# Nanobody binding to a bacterial KTSC domain-containing protein

This site on a bacterial KTSC domain-containing protein poses a mixed chemical problem. Nonpolar side chains from a strand, a loop and a helix lie beside acidic groups and exposed backbone. A binder has to cover the greasy surface while leaving the polar groups paired or in water.

Target sequence: MTLFKKIPVTFADKDYEIRVLYDDASIHVIAFLNNHPANGYRYQIKIPTEFDVERVLGTDVVEELVEMSKNDIIEKRWENLLKVMHENKQRK

Starting nanobody (VHH): QVQLVESGGGLVQAGGSLRLSCTASGRTFGTFLMAWFRQAPGKEREFLATVIWRSGEPYYMDSVKGRFTISRDKGKNTVYLQMDSLKPEDTAVYYCTANVATPEGDEYWGQGTQVTVSS

Structure prediction before any mutation:
């Protein structure tokens, strides 16, 4: 996987870093906090091999993927899921 | 889950035109690319064109550039393929696809629509 871009996102006094990575068949977006994956939601999009992935990197697809990752951070989707899972585990 | 339904195929004379439509339904949030492929009998599936869903920016393979036009209508969740100057070698089943941003990188395919170009 090749690193294309790092986008810093500060939210609720935490410094996240969104990393955009790619290979010849897909583009991936992963949010990091303290150099570790910060959510369970990683996004990827598969690109037809005949449609050059580097061509897609120059489009608004990357911006849109980054916005999805930012929204997961702002809405605390992963943190809320972990709380529900912990609560269900304790009910046992 | 995204369901794709193609329409607009049929029989047409060489030099004629057809417009294919593909409507997406179900969980369409996160769709990034829609594309058209075709498969002629005894041949491998061929990528033809794609459109960036948000911007509408198209991309074409050289084999169809100038003859085919891909477009989309976000309000109808529909992608189109306008096919002009059709040739007998364009005879195939045409498939619509959608690539959705998910953890797995989901790719959805329609059932296809037959296009037959007679000489």
């Amino acid at each position: 996987m090749t690193l294309f871009k790092k986008i810093p996102v500060t939210f609720a006094d935490k410094d996240y870093e969104i990393r955009v990575l790619y290979d010849d068949a897909s583009i991936h977006v992963i949010a990091f906090l303290n150099n570790h994956p910060a959510n369970g939601y990683r996004y990827q999009i598969k690109i037809p091999t005949e449609f050059d992935v580097e061509r897609v990197l120059g489009t608004d697809v990357v911006e849109e993927l980054v916005e999805m990752s930012k929204n997961d951070i702002i809405e605390k989707r992963w943190e809320n899921l972990l709380k529900v899972m912990h609560e269900n585990k304790q009910r046992k | 889950q995204v369901q794709l339904v193609e329409s607009g195929g049929g029989l047409v004379q060489a030099g004629g035109s057809l417009r294919l439509s593909c409507t997406a339904s179900g969980r369409t949030f996160g769709t990034f690319l829609m594309a058209w492929f075709r498969q002629a009998p005894g041949k491998e599936r061929e990528f033809l064109a794609t459109v960036i869903w948000r911007s509408g920016e198209p991309y074409y393979m050289d084999s169809v550039k100038g003859r085919f036009t891909i477009s989309r209508d976000k309000g109808k969740n529909t992608v189109y393929l306008q096919m002009d100057s059709l040739k007998p070698e364009d005879t195939a089943v045409y498939y619509c696809t959608a690539n959705v941003a998910t953890p797995e990188g989901d790719e959805y395919w329609g059932q296809g629509t037959q296009v037959t170009v007679s000489s």

All structures and mutation effects here are computed predictions, not measurements. Numbering is sequential along each chain and follows no antibody scheme. Every mutation is in the binder, and each variant is built on the incumbent, the best design so far.

## 1. Y59D+N99W

Y59 in CDR2 rests on target F51 and R55, while N99 in CDR3 hydrogen-bonds to the backbone of target K46. The predicted verdict on the pair is strongly destabilizing for binding. No reliable pose emerges. Lost aromatic packing at 59 or excess bulk at 99 could be responsible.

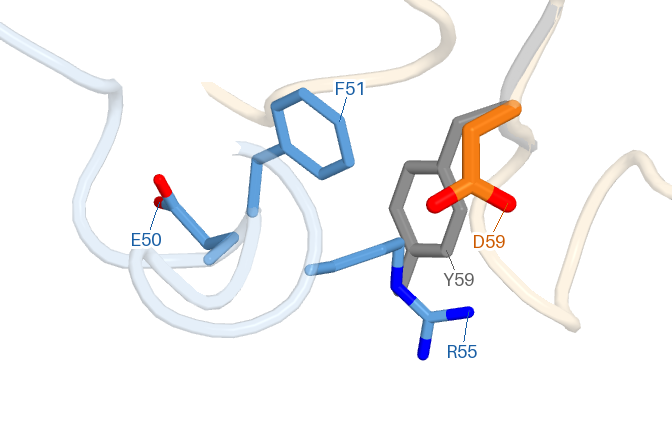
Y59D laid onto the earlier pose near target E50, F51 and R55, with the old side chain gray, the new one orange and target residues blue. Throughout, dashed lines are the polar contacts of just the one model drawn; the text follows the consensus of the predictions, so the two can differ.

## 2. N99Y

N99, the hydrogen-bond partner of the target K46 backbone, becomes tyrosine. Upon this mutation, the complex is predicted to form more readily. Y99 lies against target I45, K46 and P48, probably covering nonpolar surface that asparagine cannot. Binder A35 also meets target P48, while binder M61 leaves target E50. This variant becomes the incumbent.

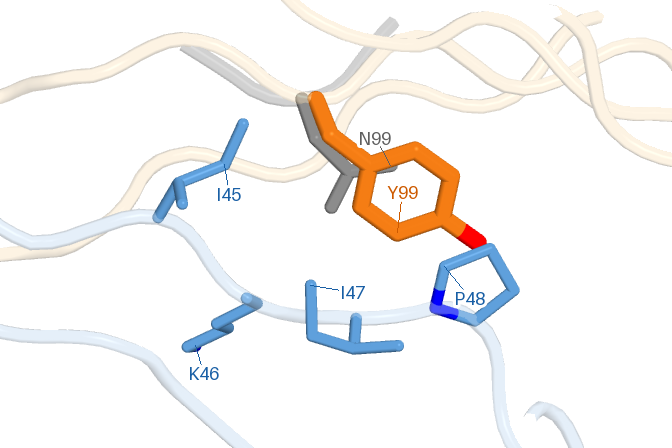
N99Y beside target I45, K46, I47 and P48.

## 3. L33T+Y99A

L33 in CDR1 touches target I45, and Y99 covers target I45, K46 and P48. Engineered into the incumbent, these mutations greatly loosen predicted binding. The binder cannot be placed with confidence. Shrinking both side chains plausibly strips packing from around target I45, though their effects cannot be separated.

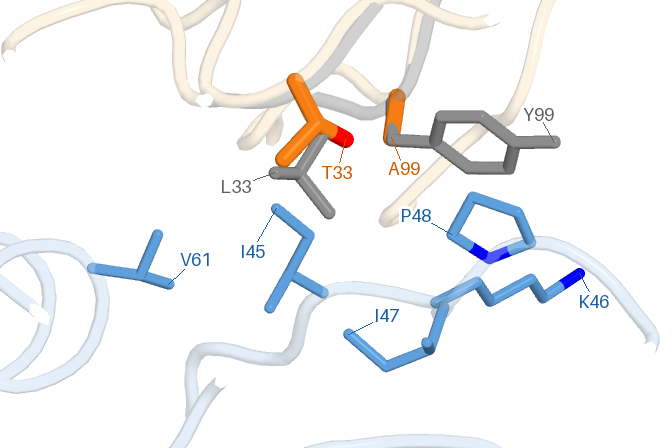
L33T+Y99A laid onto the earlier pose near target I45, K46, P48 and V61.

## 4. F32K

F32 in CDR1 sits among target I45, V61, E64, L65 and M68, where strand meets helix. Relative to the incumbent, F32K is predicted to strongly disfavor complex formation. No dependable pose results. With the rest of CDR1 as it stands, lysine apparently fails to make up for the ring's packing.

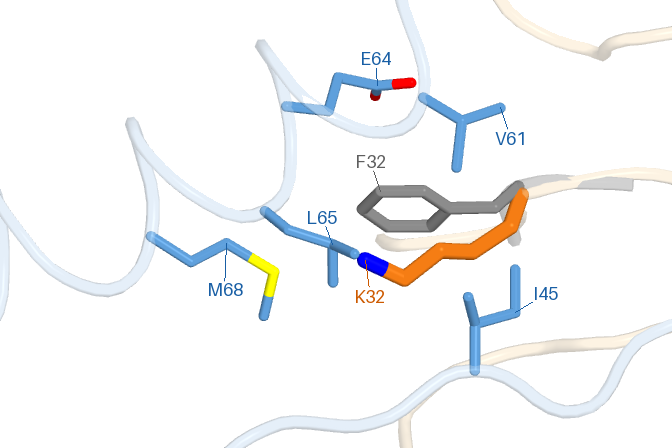
F32K laid onto the earlier pose among target I45, V61, E64, L65 and M68.

## 5. Y99W

Y99, lying on target I45, K46 and P48, becomes tryptophan. The variant's modelled grip is much looser than before. W99 touches target K46, I47 and P48 but misses I45. Binder A35 also loses target P48, and binder R54 loses target D60, suggesting that the larger ring shifts the fit.

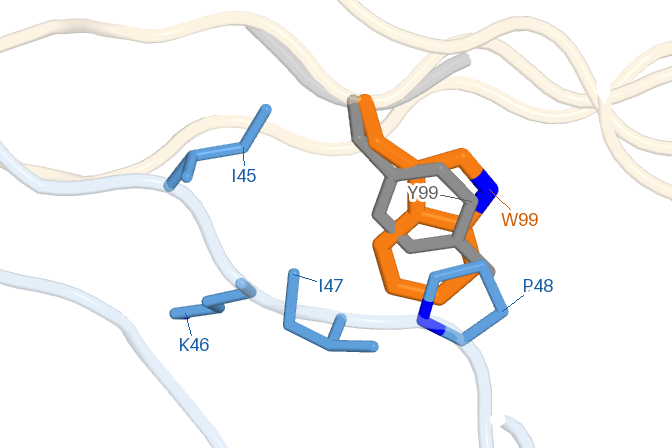
Y99W beside target I45, K46, I47 and P48.

## 6. T31V+F32K

In CDR1, T31 has no consistent target contact, while F32 touches target I45, V61, E64, L65 and M68. The pair's predicted effect on binding is to improve it, and both mutations join N99Y in the incumbent.

K32 keeps contact with target I45, V61 and E64 and forms a salt bridge with E64, a natural use of lysine's hydrocarbon stem and charged tip. Binder Y99 gains target I47 and binder A101 gains target L65, while binder L33 loses target I45. Comparison with variant 4 shows that T31V makes the difference when K32 is present. V31 has no consistent target contact either, so the contacts do not explain why; it may alter the loop's shape.

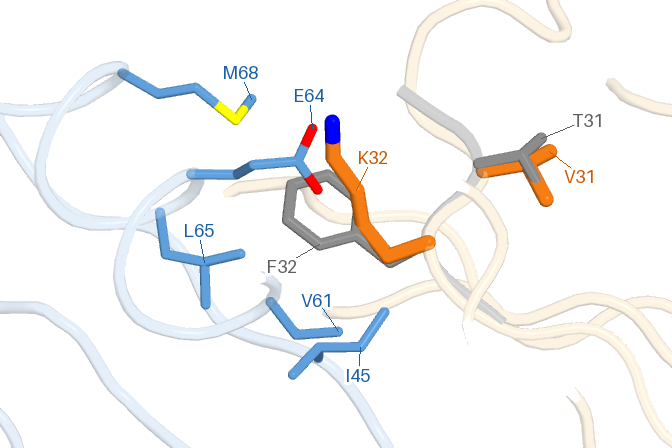
T31V+F32K with target I45, V61, E64, L65 and M68.

## 7. R54G+A101V

R54 in CDR2 lies against target D60 and E64, forming a salt bridge with the latter. A101 in CDR3 touches target L65 and M68. The pair is computed to be strongly destabilizing for binding. V101 adds target Y43 and I45, and binder L33 regains I45, but G54 only grazes target D60. Losing the salt bridge may outweigh the added packing, although valine could itself be unfavorable.

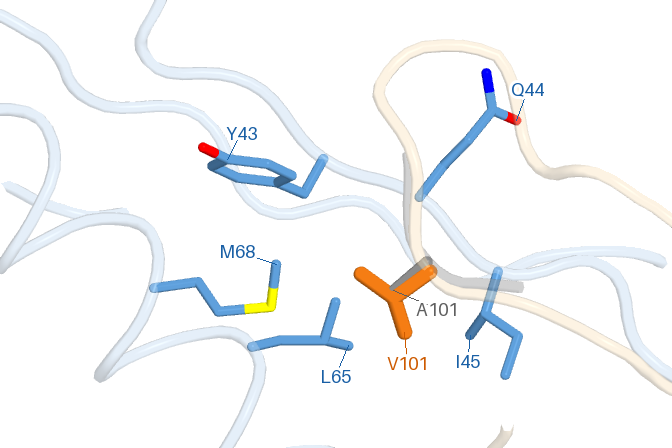
A101V beside target Y43, Q44, I45, L65 and M68.

## 8. R54F

Phenylalanine replaces R54, which contacts the target's acidic D60 and E64. Upon this mutation, the complex is expected to form far less readily. No convincing pose is found. An uncharged ring cannot supply a salt bridge, which suggests that bulk alone does not suit this position.

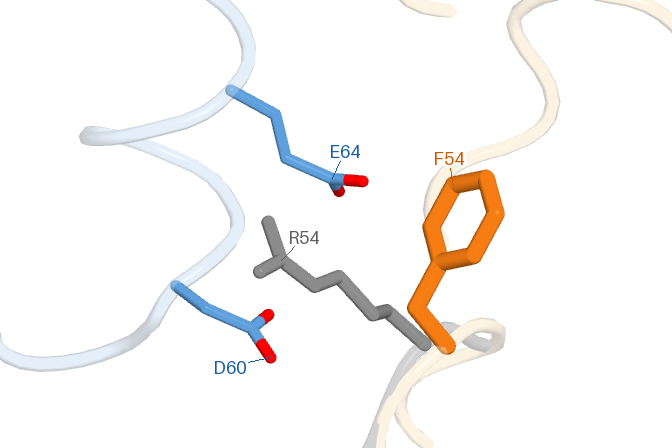
R54F laid onto the earlier pose near target D60 and E64.

## 9. R54T+Y99F

R54 engages target D60 and E64, and Y99 spans target I45 through P48. Introduced into the incumbent, the mutations sharply loosen predicted binding. T54 hydrogen-bonds to target E64 but offers no charge, and F99 misses target I47. Binder A35 leaves target P48, and binder F47 loses its backbone hydrogen bond with target E50. The missing charge, the missing tyrosine hydroxyl or both may matter.

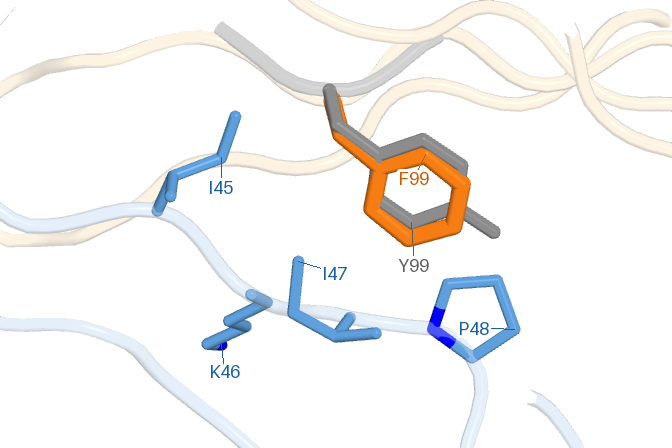
Y99F beside target I45, K46, I47 and P48.

## 10. T102N

T102 in CDR3 pairs backbone to backbone with target Q44. Relative to the incumbent, T102N seems to leave predicted complex formation about the same, and it is not carried forward. N102 keeps the bond, presumably because main-chain atoms make it. Binder L33 gains target I45 and V61, while binder G105 loses its hydrogen bond to target K46.

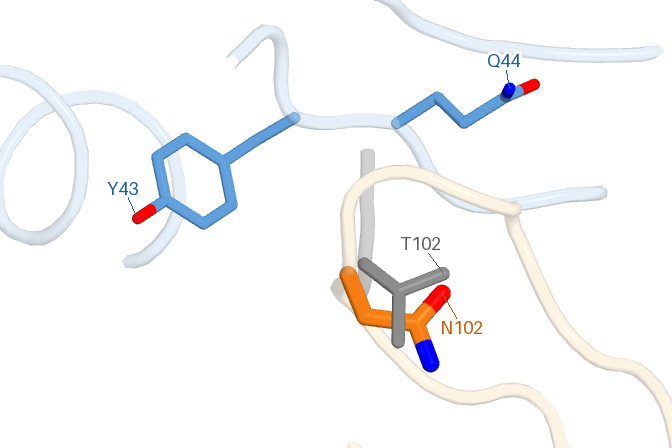
T102N beside target Y43 and Q44.

## 11. T50A+S55E

In CDR2, T50 leans on target F51 and S55 brushes target D60. This variant's predicted grip is far looser than the incumbent's. Its pose is uncertain. Alanine may give up packing against target F51, and glutamate may repel target D60, but neither effect is isolated.

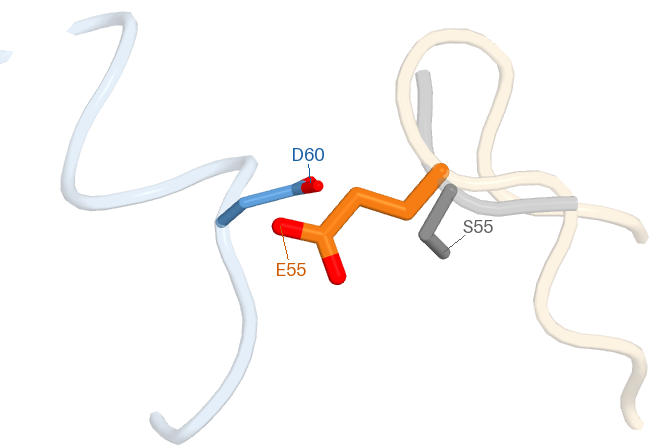
S55E laid onto the earlier pose near target D60.

## 12. Y99S

Serine replaces the Y99 ring that covers target I45 through P48. What this does to computed binding is reduce it greatly. S99 touches target I45 and hydrogen-bonds to the target K46 backbone. Binder A35 loses target P48, and binder F47 loses its bond to target E50. A small polar group apparently cannot replace tyrosine's broad coverage.

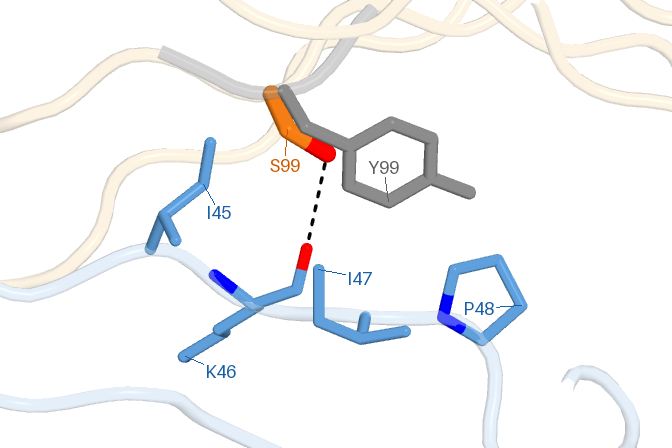
Y99S beside target I45, K46, I47 and P48.

## 13. G105Y

G105 in CDR3 makes a backbone hydrogen bond with target K46. The predicted verdict on tyrosine here is severely destabilizing for binding. The complex has no well-defined arrangement. The loop may need glycine's backbone freedom, or simply lack room for a ring.

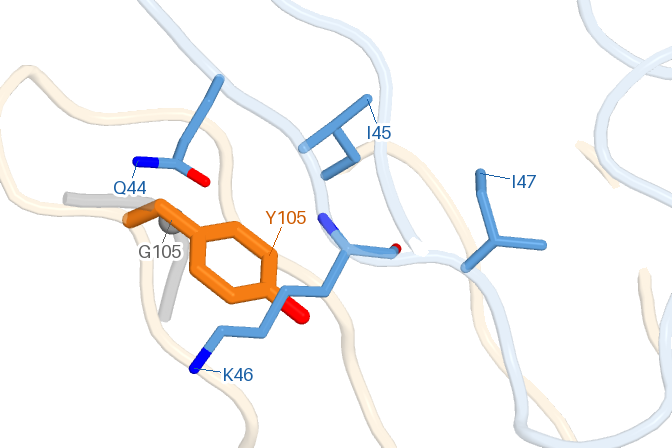
G105Y laid onto the earlier pose near target Q44, I45, K46 and I47.

## 14. L33E

L33 in CDR1 makes only glancing contact with target K46, I47, P48 and V61. Upon L33E, the complex is predicted to form much less readily. No trustworthy pose emerges. Glutamate would probably pay heavily for shedding water in these largely nonpolar surroundings.

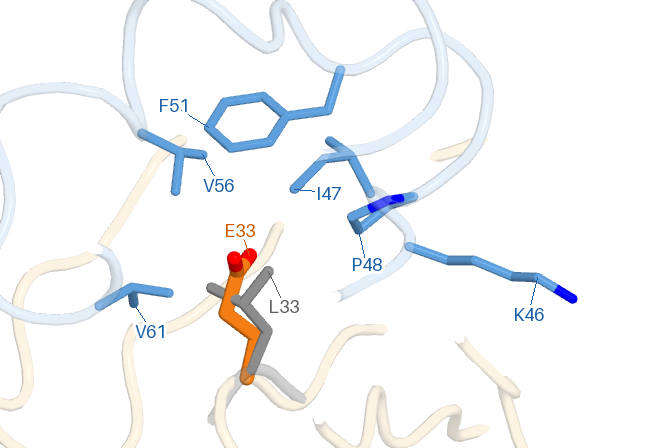
L33E laid onto the earlier pose near target K46, I47, P48, F51, V56 and V61.

## 15. S55L

S55 in CDR2 only skims target D60. Built into the incumbent, S55L greatly loosens modelled binding. L55 does press against target D60, but binder A35 loses target P48, binder Y99 loses target I47, and binder F47 loses its bond to target E50. The extra bulk may lever the binder away from the target's loop.

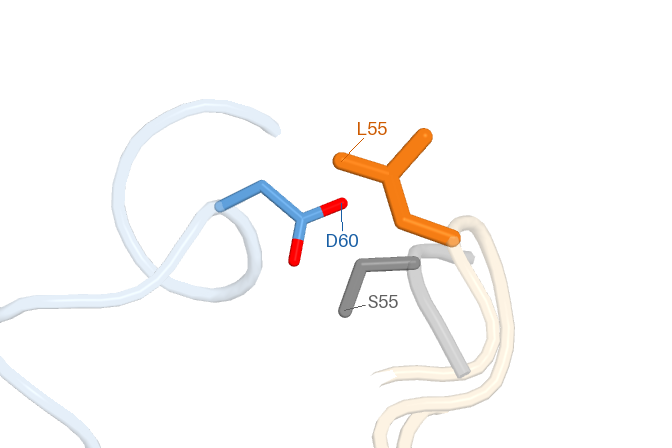
S55L beside target D60.

## 16. I52L

I52 in CDR2 nestles against target T59 and V61. Compared with the incumbent, I52L is expected to strongly disfavor complex formation. The binder has no reliable placement. Since leucine and isoleucine are isomers, the position of the branch probably matters more than hydrophobicity alone.

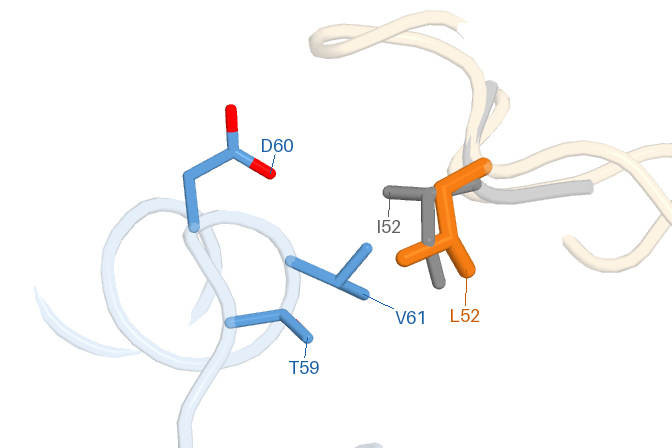
I52L with target T59, D60 and V61.

## 17. R54E+V100H

R54 contacts target D60 and forms a salt bridge with target E64, while V100 in CDR3 lightly touches target Q44 and I45. The variant's computed grip is far looser than before. No clear pose is obtained. Repulsion between binder E54 and the target's acids is a likely cause, though H100 may contribute.

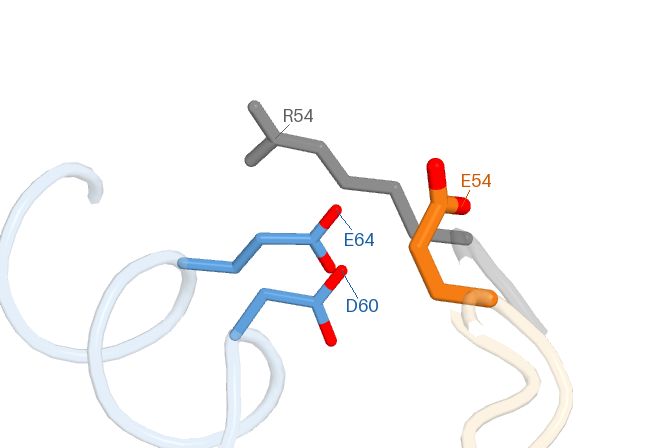
R54E with target D60 and E64.

## What the predictions favor

The best design is variant 6, which carries T31V+F32K+N99Y. Its interface is modelled with confidence, and its predicted binding is far better than that of the starting nanobody.

Final sequence: QVQLVESGGGLVQAGGSLRLSCTASGRTFGVKLMAWFRQAPGKEREFLATVIWRSGEPYYMDSVKGRFTISRDKGKNTVYLQMDSLKPEDTAVYYCTAYVATPEGDEYWGQGTQVTVSS

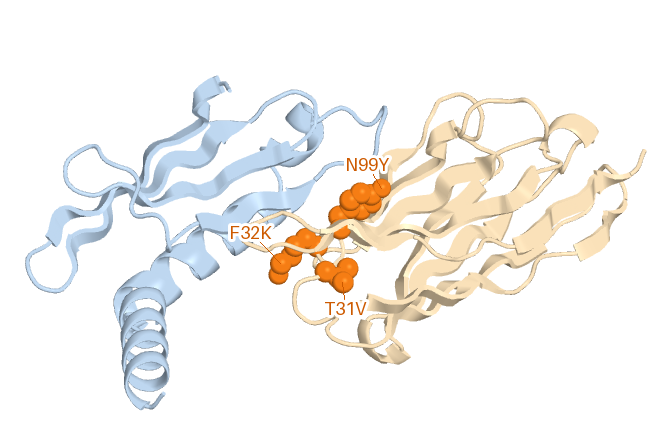
The final complex, with the target pale blue, the binder pale orange and the side chains changed by T31V+F32K+N99Y as orange spheres.

Along the target's strand and loop, the predictions favor tyrosine at binder position 99, covering target I45 through P48. Binder A35, F37 and F47 also meet target P48, and binder F47, T50 and Y59 surround target F51. Binder residues 102 to 105 make backbone hydrogen bonds with target Q44 and K46, with threonine or asparagine acceptable at 102 and glycine preferred to tyrosine at 105.

Along the target's helix, they favor isoleucine at binder 52 against target T59 and V61, and positive charge facing target E64. That charge comes from binder R54 and K32, the latter favored only alongside V31.

The predictions argue against tryptophan or serine at binder 99, an acid at 33, leucine at 52 or 55, and giving up the arginine at 54. They favor keeping the strand, loop and helix engaged together over gaining a local contact at the expense of the rest.